Target: a Cof family protein from Pasteurellaceae, possibly a single domain of it: MSKQLFRAVVSDLDGTLLNTNHIIGDFTIDTLNRLEQNGIDIILATGRNHTDVASILGKIGAERAVMITSNGARVRDMAGNLIYSNSLPEDIVFDLYKTPFDDTKVCLNSYQDEGWFINKDVPALQKFHQDSGFMYEIVDFSKHHARNVEKIFLLEKRLKI

Starting minibinder: MTLRSLYPKAGGGVIVIRIPIPSADPDVEPSEDNIVAALREADQRALRANLEEVVRHILRERH

This is the structural model for those sequences.
Amino acid sequence: MSKQLFRAVVSDLDGTLLNTNHIIGDFTIDTLNRLEQNGIDIILATGRNHTDVASILGKIGAERAVMITSNGARVRDMAGNLIYSNSLPEDIVFDLYKTPFDDTKVCLNSYQDEGWFINKDVPALQKFHQDSGFMYEIVDFSKHHARNVEKIFLLEKRLKI
Amino acid sequence: MTLRSLYPKAGGGVIVIRIPIPSADPDVEPSEDNIVAALREADQRALRANLEEVVRHILRERH
Repeated sequence: MSKQLFRAVVSDLDGTLLNTNHIIGDFTIDTLNRLEQNGIDIILATGRNHTDVASILGKIGAERAVMITSNGARVRDMAGNLIYSNSLPEDIVFDLYKTPFDDTKVCLNSYQDEGWFINKDVPALQKFHQDSGFMYEIVDFSKHHARNVEKIFLLEKRLKI
Repeated sequence: MTLRSLYPKAGGGVIVIRIPIPSADPDVEPSEDNIVAALREADQRALRANLEEVVRHILRERH
């Protein structure tokens, strides 16, 4: 028996579903509910960590929708249960954490263990996340464990473009 | 810059994202606006690069 074709809506949370105050509006919530009621799979996606967007999950009434966070590393249902996880390989993270970056030029960021770790203070990153209250902790990565990392990004100062 | 530019992952998934922050003057730190814009753009590219595989996994598991 062949598989039936699926109908799904995949939508980026930031800049598409959230308004300028980073909240999801009633019209958007109602639209998602109507799509679900018509048998359409609702898949929401973001580059943010799930802690950063957790309050938004509680407002969505499409109970069968799922949320992709950290650019695909984690998927949760609307109740917050983890249903898919694809952490970075521990050996790669370990090597990266032991790399002696010039911390005047490179800012290492890690979403790990439901938290956010960084090698130096970058106020603009906190401002970007301010509406959720998601806050980083400054750590020495050379002494930090490499498990449960969902996303690493490096901000690299570039003098020429 | 793509998710796979530094550490390609077997079977797909999230890879280290390198985000260059442009500076027109070596003696001036990058502005907050440049940092935020670069981060937002890099996240959009990374999400788009990974989305198909993750969505296919979700739909396969549901059906």

All structures and binding outcomes described here are computed predictions, not measurements.

## Trial 1: H57R

Predicted affinity for the target after H57R is essentially unchanged, so the starting sequence remains the working design. On the binder's helix, histidine and arginine both lie against the target's Y84, a contact that apparently needs no ring from the binder.

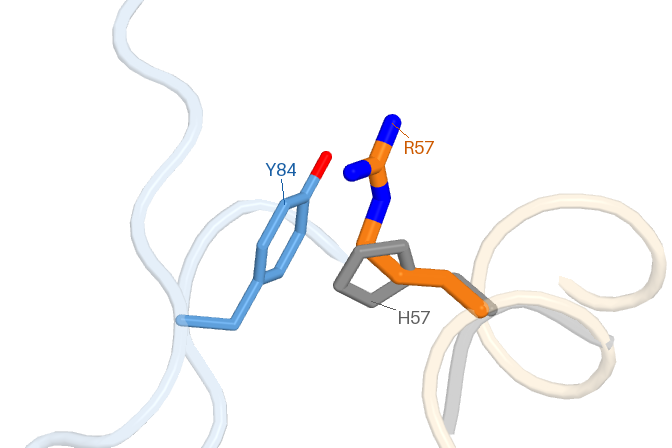
H57R beside the target's Y84, with the old side chain gray, the new one orange and target residues blue. Dashes in these pictures mark polar contacts in a single prediction; only those that persist from model to model count as bonds in the text.

## Trial 2: D43I

Given D43I, the variant is expected to fall short of the working design, and the swap is dropped. The binder's helical D43 touches the target's G47, hydrogen-bonds to N71 and forms a salt bridge with K151. Isoleucine keeps only a backbone hydrogen bond to N71. The likely cost is putting a hydrocarbon where a lysine and an amide favor a charged partner.

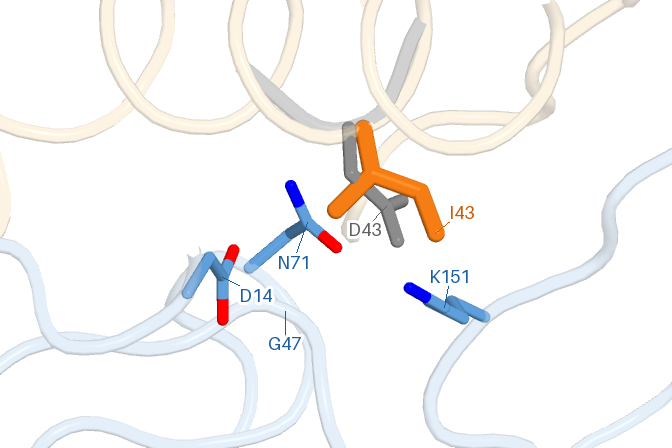
D43I with the target's D14, G47, N71 and K151.

## Trial 3: I58Q and H63N

The binder with I58Q and H63N is predicted to underperform the working design, and neither is kept. Its helical I58 fills a hydrophobic patch formed by the target's I43, V66, I68 and V75, of which polar glutamine reaches only V75. At the binder's C-terminus, asparagine trades histidine's contacts with the target's F6 and D41 for a hydrogen bond to R7. Either swap could contribute.

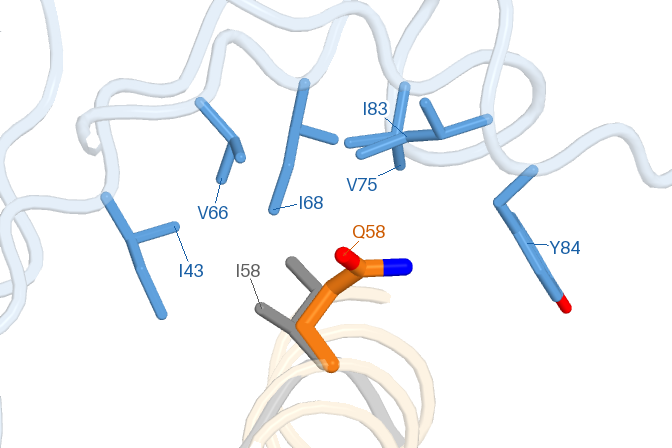
I58Q among the target's I43, V66, I68 and V75.

## Trial 4: R40F and R62K

Modelled affinity after R40F and R62K stays about level, and the working design stands. Both sit on the binder's helix. Phenylalanine keeps arginine's contact with the target's F128 and adds D14 and H22. Lysine still hydrogen-bonds to the backbone of the target's R64, but touches D41 without the salt bridge. The effects may be small, or may cancel.

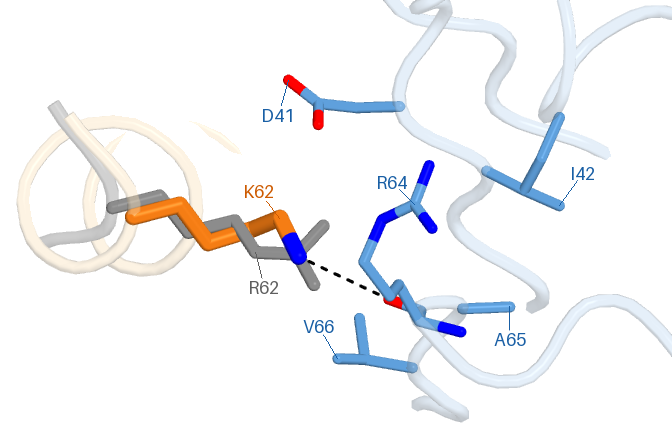
R62K near the target's D41 and R64.

## Trial 5: L39N

With L39N, the variant is expected to bind about as well as the working design, so leucine stays. That helical leucine rests on the target's F153, which asparagine only grazes. New contacts from the binder's I17 and S23, to the target's K151 and K157 respectively, may compensate.

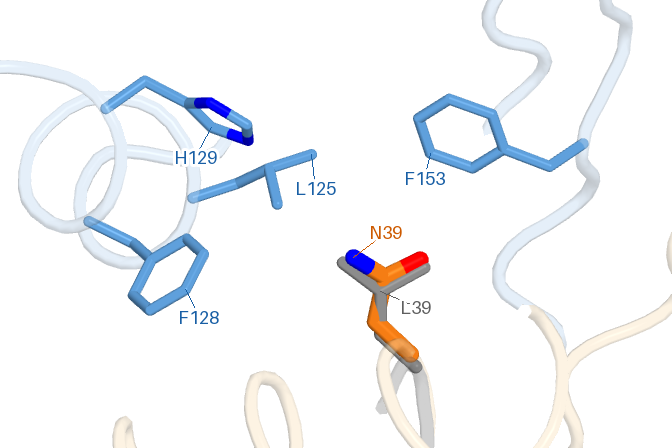
L39N with the target's L125, F128, H129 and F153.

## Trial 6: I35L

The binder with I35L is predicted to outbind the working design and takes its place. Isoleucine at this helical position only skims the target, whereas leucine settles against A124, L125 and L155. Branching one carbon farther from the backbone probably suits this hydrophobic surface better. The binder's G13 also gains a backbone hydrogen bond with the target's I152.

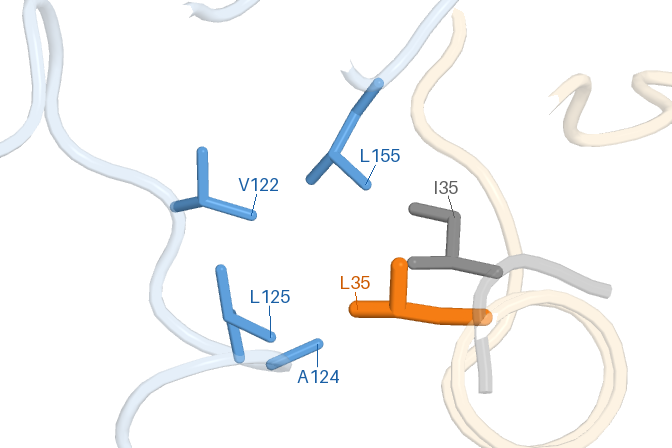
I35L against the target's V122, A124, L125 and L155.

## Trial 7: P26Q and I58Y

Computed affinity after P26Q and I58Y is reduced, and both are discarded. In a binder loop, glutamine keeps proline's backbone hydrogen bond to the target's K157 and adds a bond to T104. Tyrosine at 58 retains the target's I43 and V66 but loses I68 and V75. Like glutamine before it, it covers less of the patch than isoleucine, though neither was tested alone.

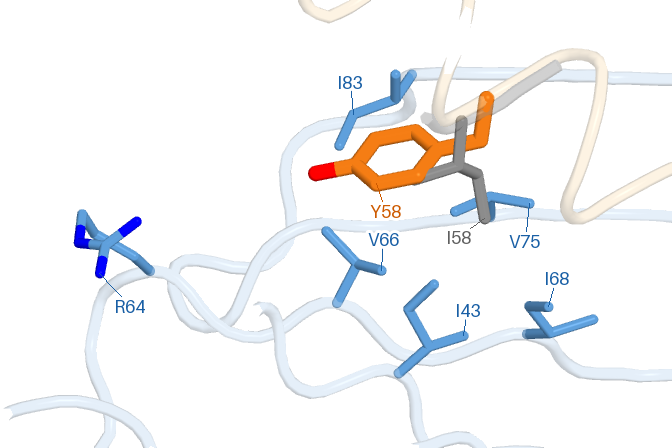
I58Y among the target's I43, V66, I68 and V75.

## Trial 8: R4I and E29D

Given R4I and E29D, the variant is expected to surpass the working design by a wide margin, and both carry forward. The binder's R4, in its first strand, has no stable contact. Isoleucine there lies against the target's L154 and pairs with its backbone. In the binder's loop, D29 simply preserves glutamate's salt bridge to the target's K157.

The pose also changes. The binder's M1 now meets the target's L155 and K157, and its T2 pairs with the backbone of E156. The first strand thus takes over a target strand edge that the second strand held in the starting design. Isoleucine, hydrophobic and well suited to strands, plausibly encourages this, although the swaps came together.

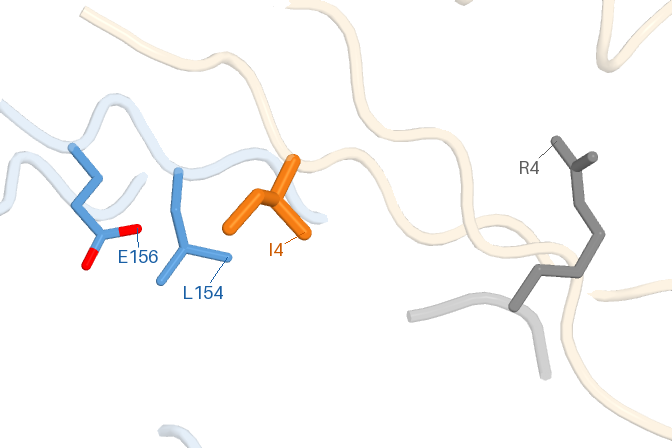
R4I by the target's L154 and E156, with the old binder laid onto the new pose.

## Trial 9: I4R and H57R

The binder with I4R and H57R is predicted to underperform the working design badly, and is set aside. Arginine at 4 loses the target's L154, the pose moves, and the binder's M1 and T2 lose their hold too. R57 still touches the target's Y84. Since H57R was neutral earlier and D29 is still present, this points to I4 as the main source of the previous gain.

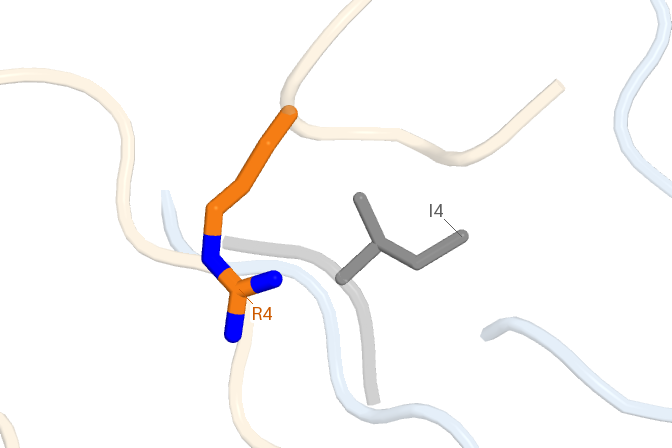
I4R, with the old binder laid onto the new pose and no target residue near enough to draw.

## Trial 10: I4V and L51A

Predicted affinity after I4V and L51A drops sharply, so neither is kept. Valine loses the target's L154, and alanine on the helix no longer reaches the target's V10. The pose shifts, with the binder's second-strand I17 pairing to L154 instead. Both swaps remove hydrophobic bulk, and their shares of the loss cannot be separated.

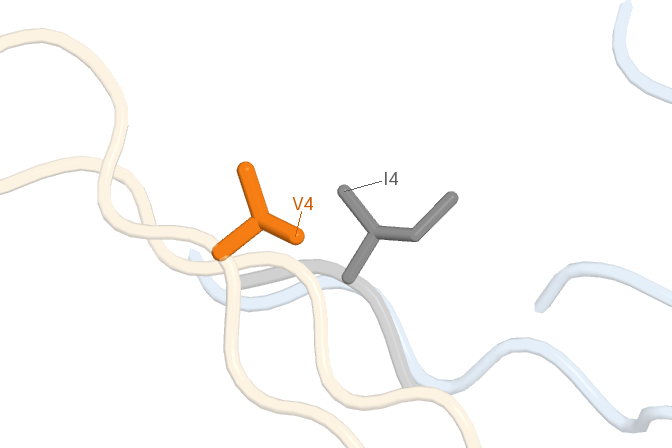
I4V, with the old binder overlaid on the new pose and no target residue in drawing range.

## Trial 11: Y7F and N50Y

With Y7F and N50Y, the variant is expected to fall far short of the working design, which stands. The binder's first-strand Y7 lies against the target's N71 and K151, while phenylalanine finds no lasting contact. On the helix, N50 hydrogen-bonds to the backbone of the target's N71, which tyrosine merely brushes. Both swaps disturb the same polar spot, so the missing hydroxyl at 7 cannot be singled out.

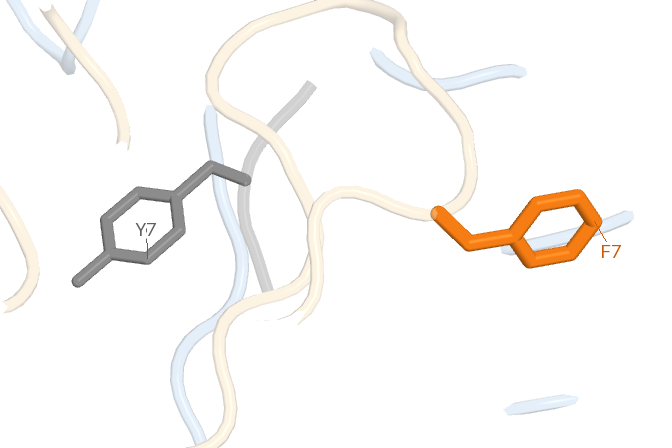
Y7F, with the old binder laid onto the new pose and no target residue close enough to show.

## Trial 12: H63R

The binder with H63R is predicted to roughly match the working design, and histidine stays. Arginine gives up both the contact with the target's F6 and the hydrogen bond to D41. The binder's last residue therefore seems to contribute little, which makes I58Q the likelier cause of the loss in trial 3.

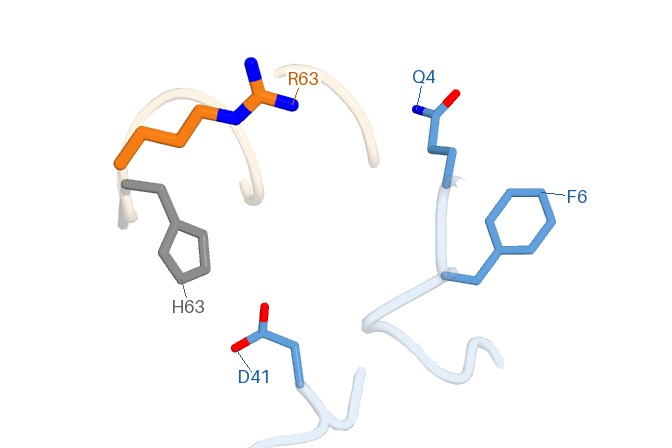
H63R near the target's Q4, F6 and D41.

## Trial 13: M1K and A10W

Modelled affinity after M1K and A10W is much reduced, and both are dropped. Lysine loses methionine's contacts with the target's L155 and K157, perhaps because a positive charge suits neither. In a binder loop, A10 only grazes the target's Y84 and N86, while tryptophan lands on P89 and I92. The pose shifts and the binder's T2 and L3 lose their contacts. Either swap could be responsible.

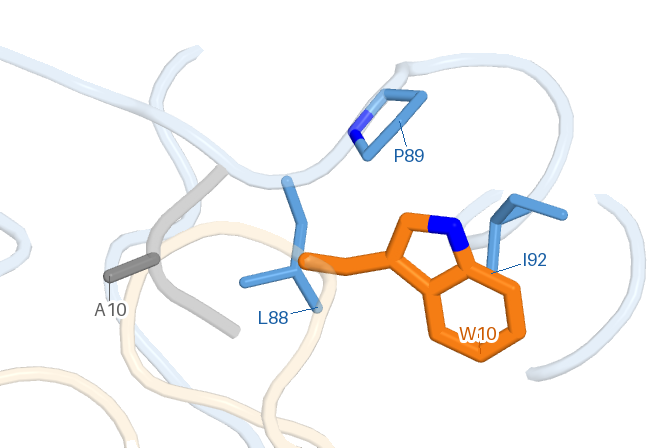
A10W with the target's L88, P89 and I92, the old binder laid onto the new pose.

## Trial 14: Y7W

Given Y7W, the variant is expected to bind far less well than the working design, so tyrosine stays. Tryptophan leaves the target's N71 and K151 for L96, T99 and F101. The pose changes, releasing the binder's M1 and T2. The new hydrophobic contacts apparently cannot make up for the lost strand pairing.

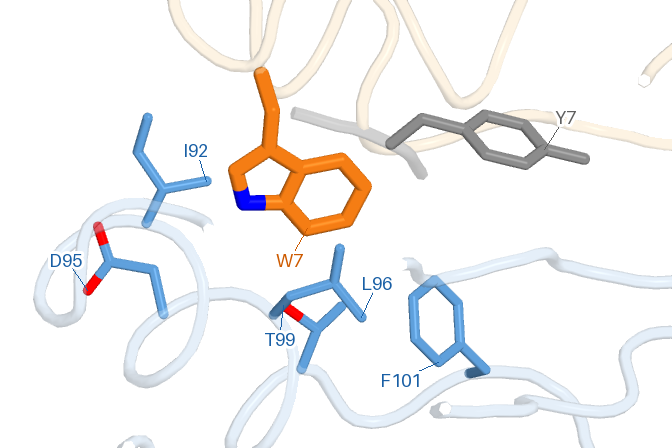
Y7W by the target's L96, T99 and F101, with the old binder overlaid on the new pose.

## Trial 15: Y7W and P8V

The binder with Y7W and P8V is predicted to underperform the working design, though less severely than with Y7W alone, and is not kept. Here tryptophan stays on the target's N71 and K151, so its size does not bar it from the site. Valine, next along the strand, keeps proline's contacts with the target's N86 and S87 but exchanges L88 for A73. The binder's L6 also loses the target's L88, and its K9 loses a backbone hydrogen bond to N86, which may explain the deficit.

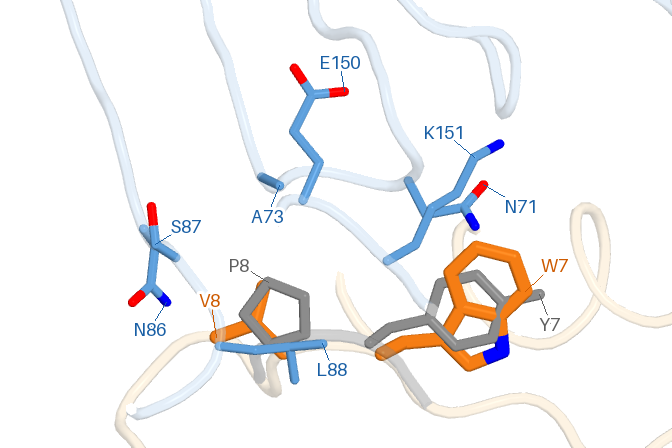
P8V and Y7W with the target's N71, A73, N86, S87, L88 and K151.

## Trial 16: Y7K and L47M

Computed affinity after Y7K and L47M falls steeply, and the working design stands. Lysine at 7 has no stable contact, possibly because the target's K151 repels it. On the helix, methionine keeps leucine's contacts with the target's A45 and T46 but loses N71. The pose shifts and the binder's second strand reclaims the target's L154 and E156. Neither swap is isolated.

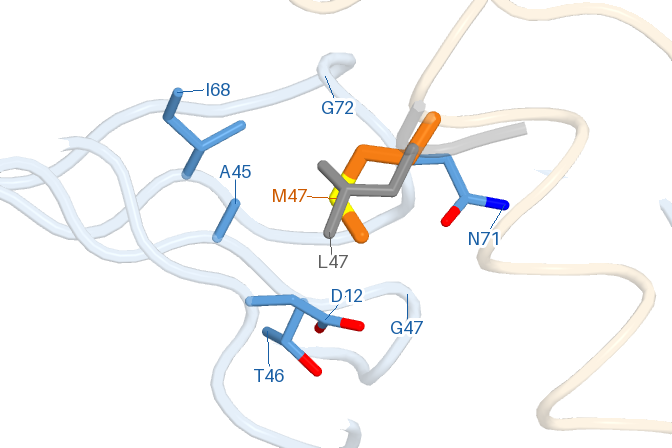
L47M with the target's A45, T46 and N71, the old binder laid onto the new pose.

## Trial 17: H57L

With H57L, the variant is expected to be about equal to the working design, and the swap is not adopted. Leucine touches the target's Y84 as histidine and arginine do, although the binder's V54 loses that contact. Position 57 appears tolerant of quite different chemistries.

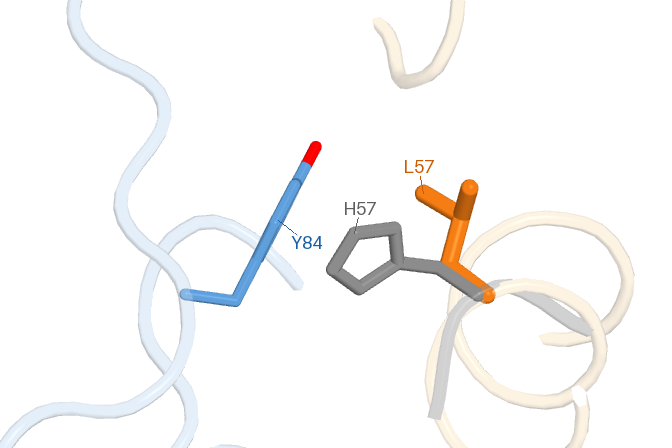
H57L beside the target's Y84.

## Trial 18: I4M and L47F

The binder with I4M and L47F is predicted to underperform the working design by a large margin, and both are discarded. Methionine does not hold the target's L154, the pose moves, and the binder's M1 and T2 detach. Phenylalanine keeps the target's A45 and N71 but loses T46. The pattern resembles the other replacements of I4, though L47F may add to it.

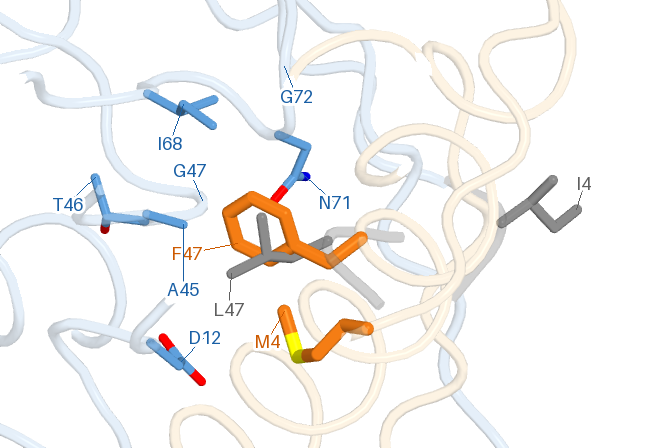
L47F and I4M, with the target's A45, T46 and N71 and the old binder laid onto the new pose.

## Final design and what the predictions favor

The best design comes from trial 8 and carries R4I, E29D and I35L. It is predicted to bind far better than the start, with a confidently modelled interface.

Final sequence: MTLISLYPKAGGGVIVIRIPIPSADPDVDPSEDNLVAALREADQRALRANLEEVVRHILRERH

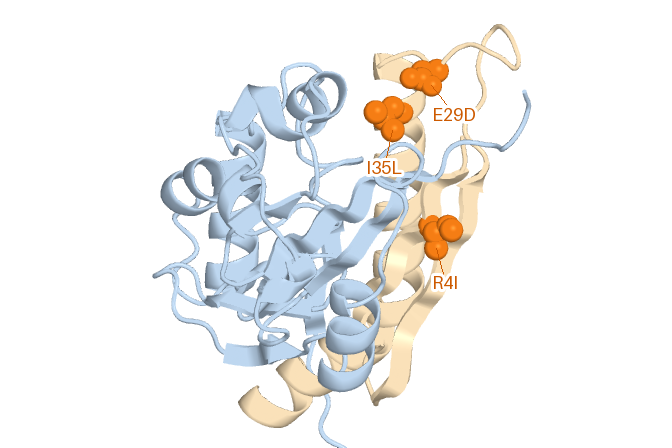
The final complex, with the target pale blue, the binder pale orange and side chains that differ from the start as orange spheres.

The predictions favor pairing the binder's first strand with the target's I152 to E156 edge, with isoleucine at binder position 4 against L154. Hydrophobicity alone may not suffice, since valine and methionine lose that contact, though each came with another swap. They also favor keeping the binder's M1 and Y7. Every variant that replaces I4, M1 or Y7 fares worse, often in a different pose.

Along the binder's helix, the predictions favor leucine at 35 for the target's A124, L125 and L155, and an acid at 43 for its K151 and N71. Evidence from paired swaps also supports a branched aliphatic residue at 58 for the target's I43, V66, I68 and V75, leucines at 47 and 51, and asparagine at 50 for the backbone of the target's N71. Either acid at binder position 29 reaches the target's K157. Binder positions 57 and 63 look permissive, as do 39, 40 and 62, though those three were tested only before the pose changed.

The changes to avoid are removing the charge at 43, placing polar or bulky residues at 58, and gaining hydrophobic contacts at the expense of the first strand's backbone pairing.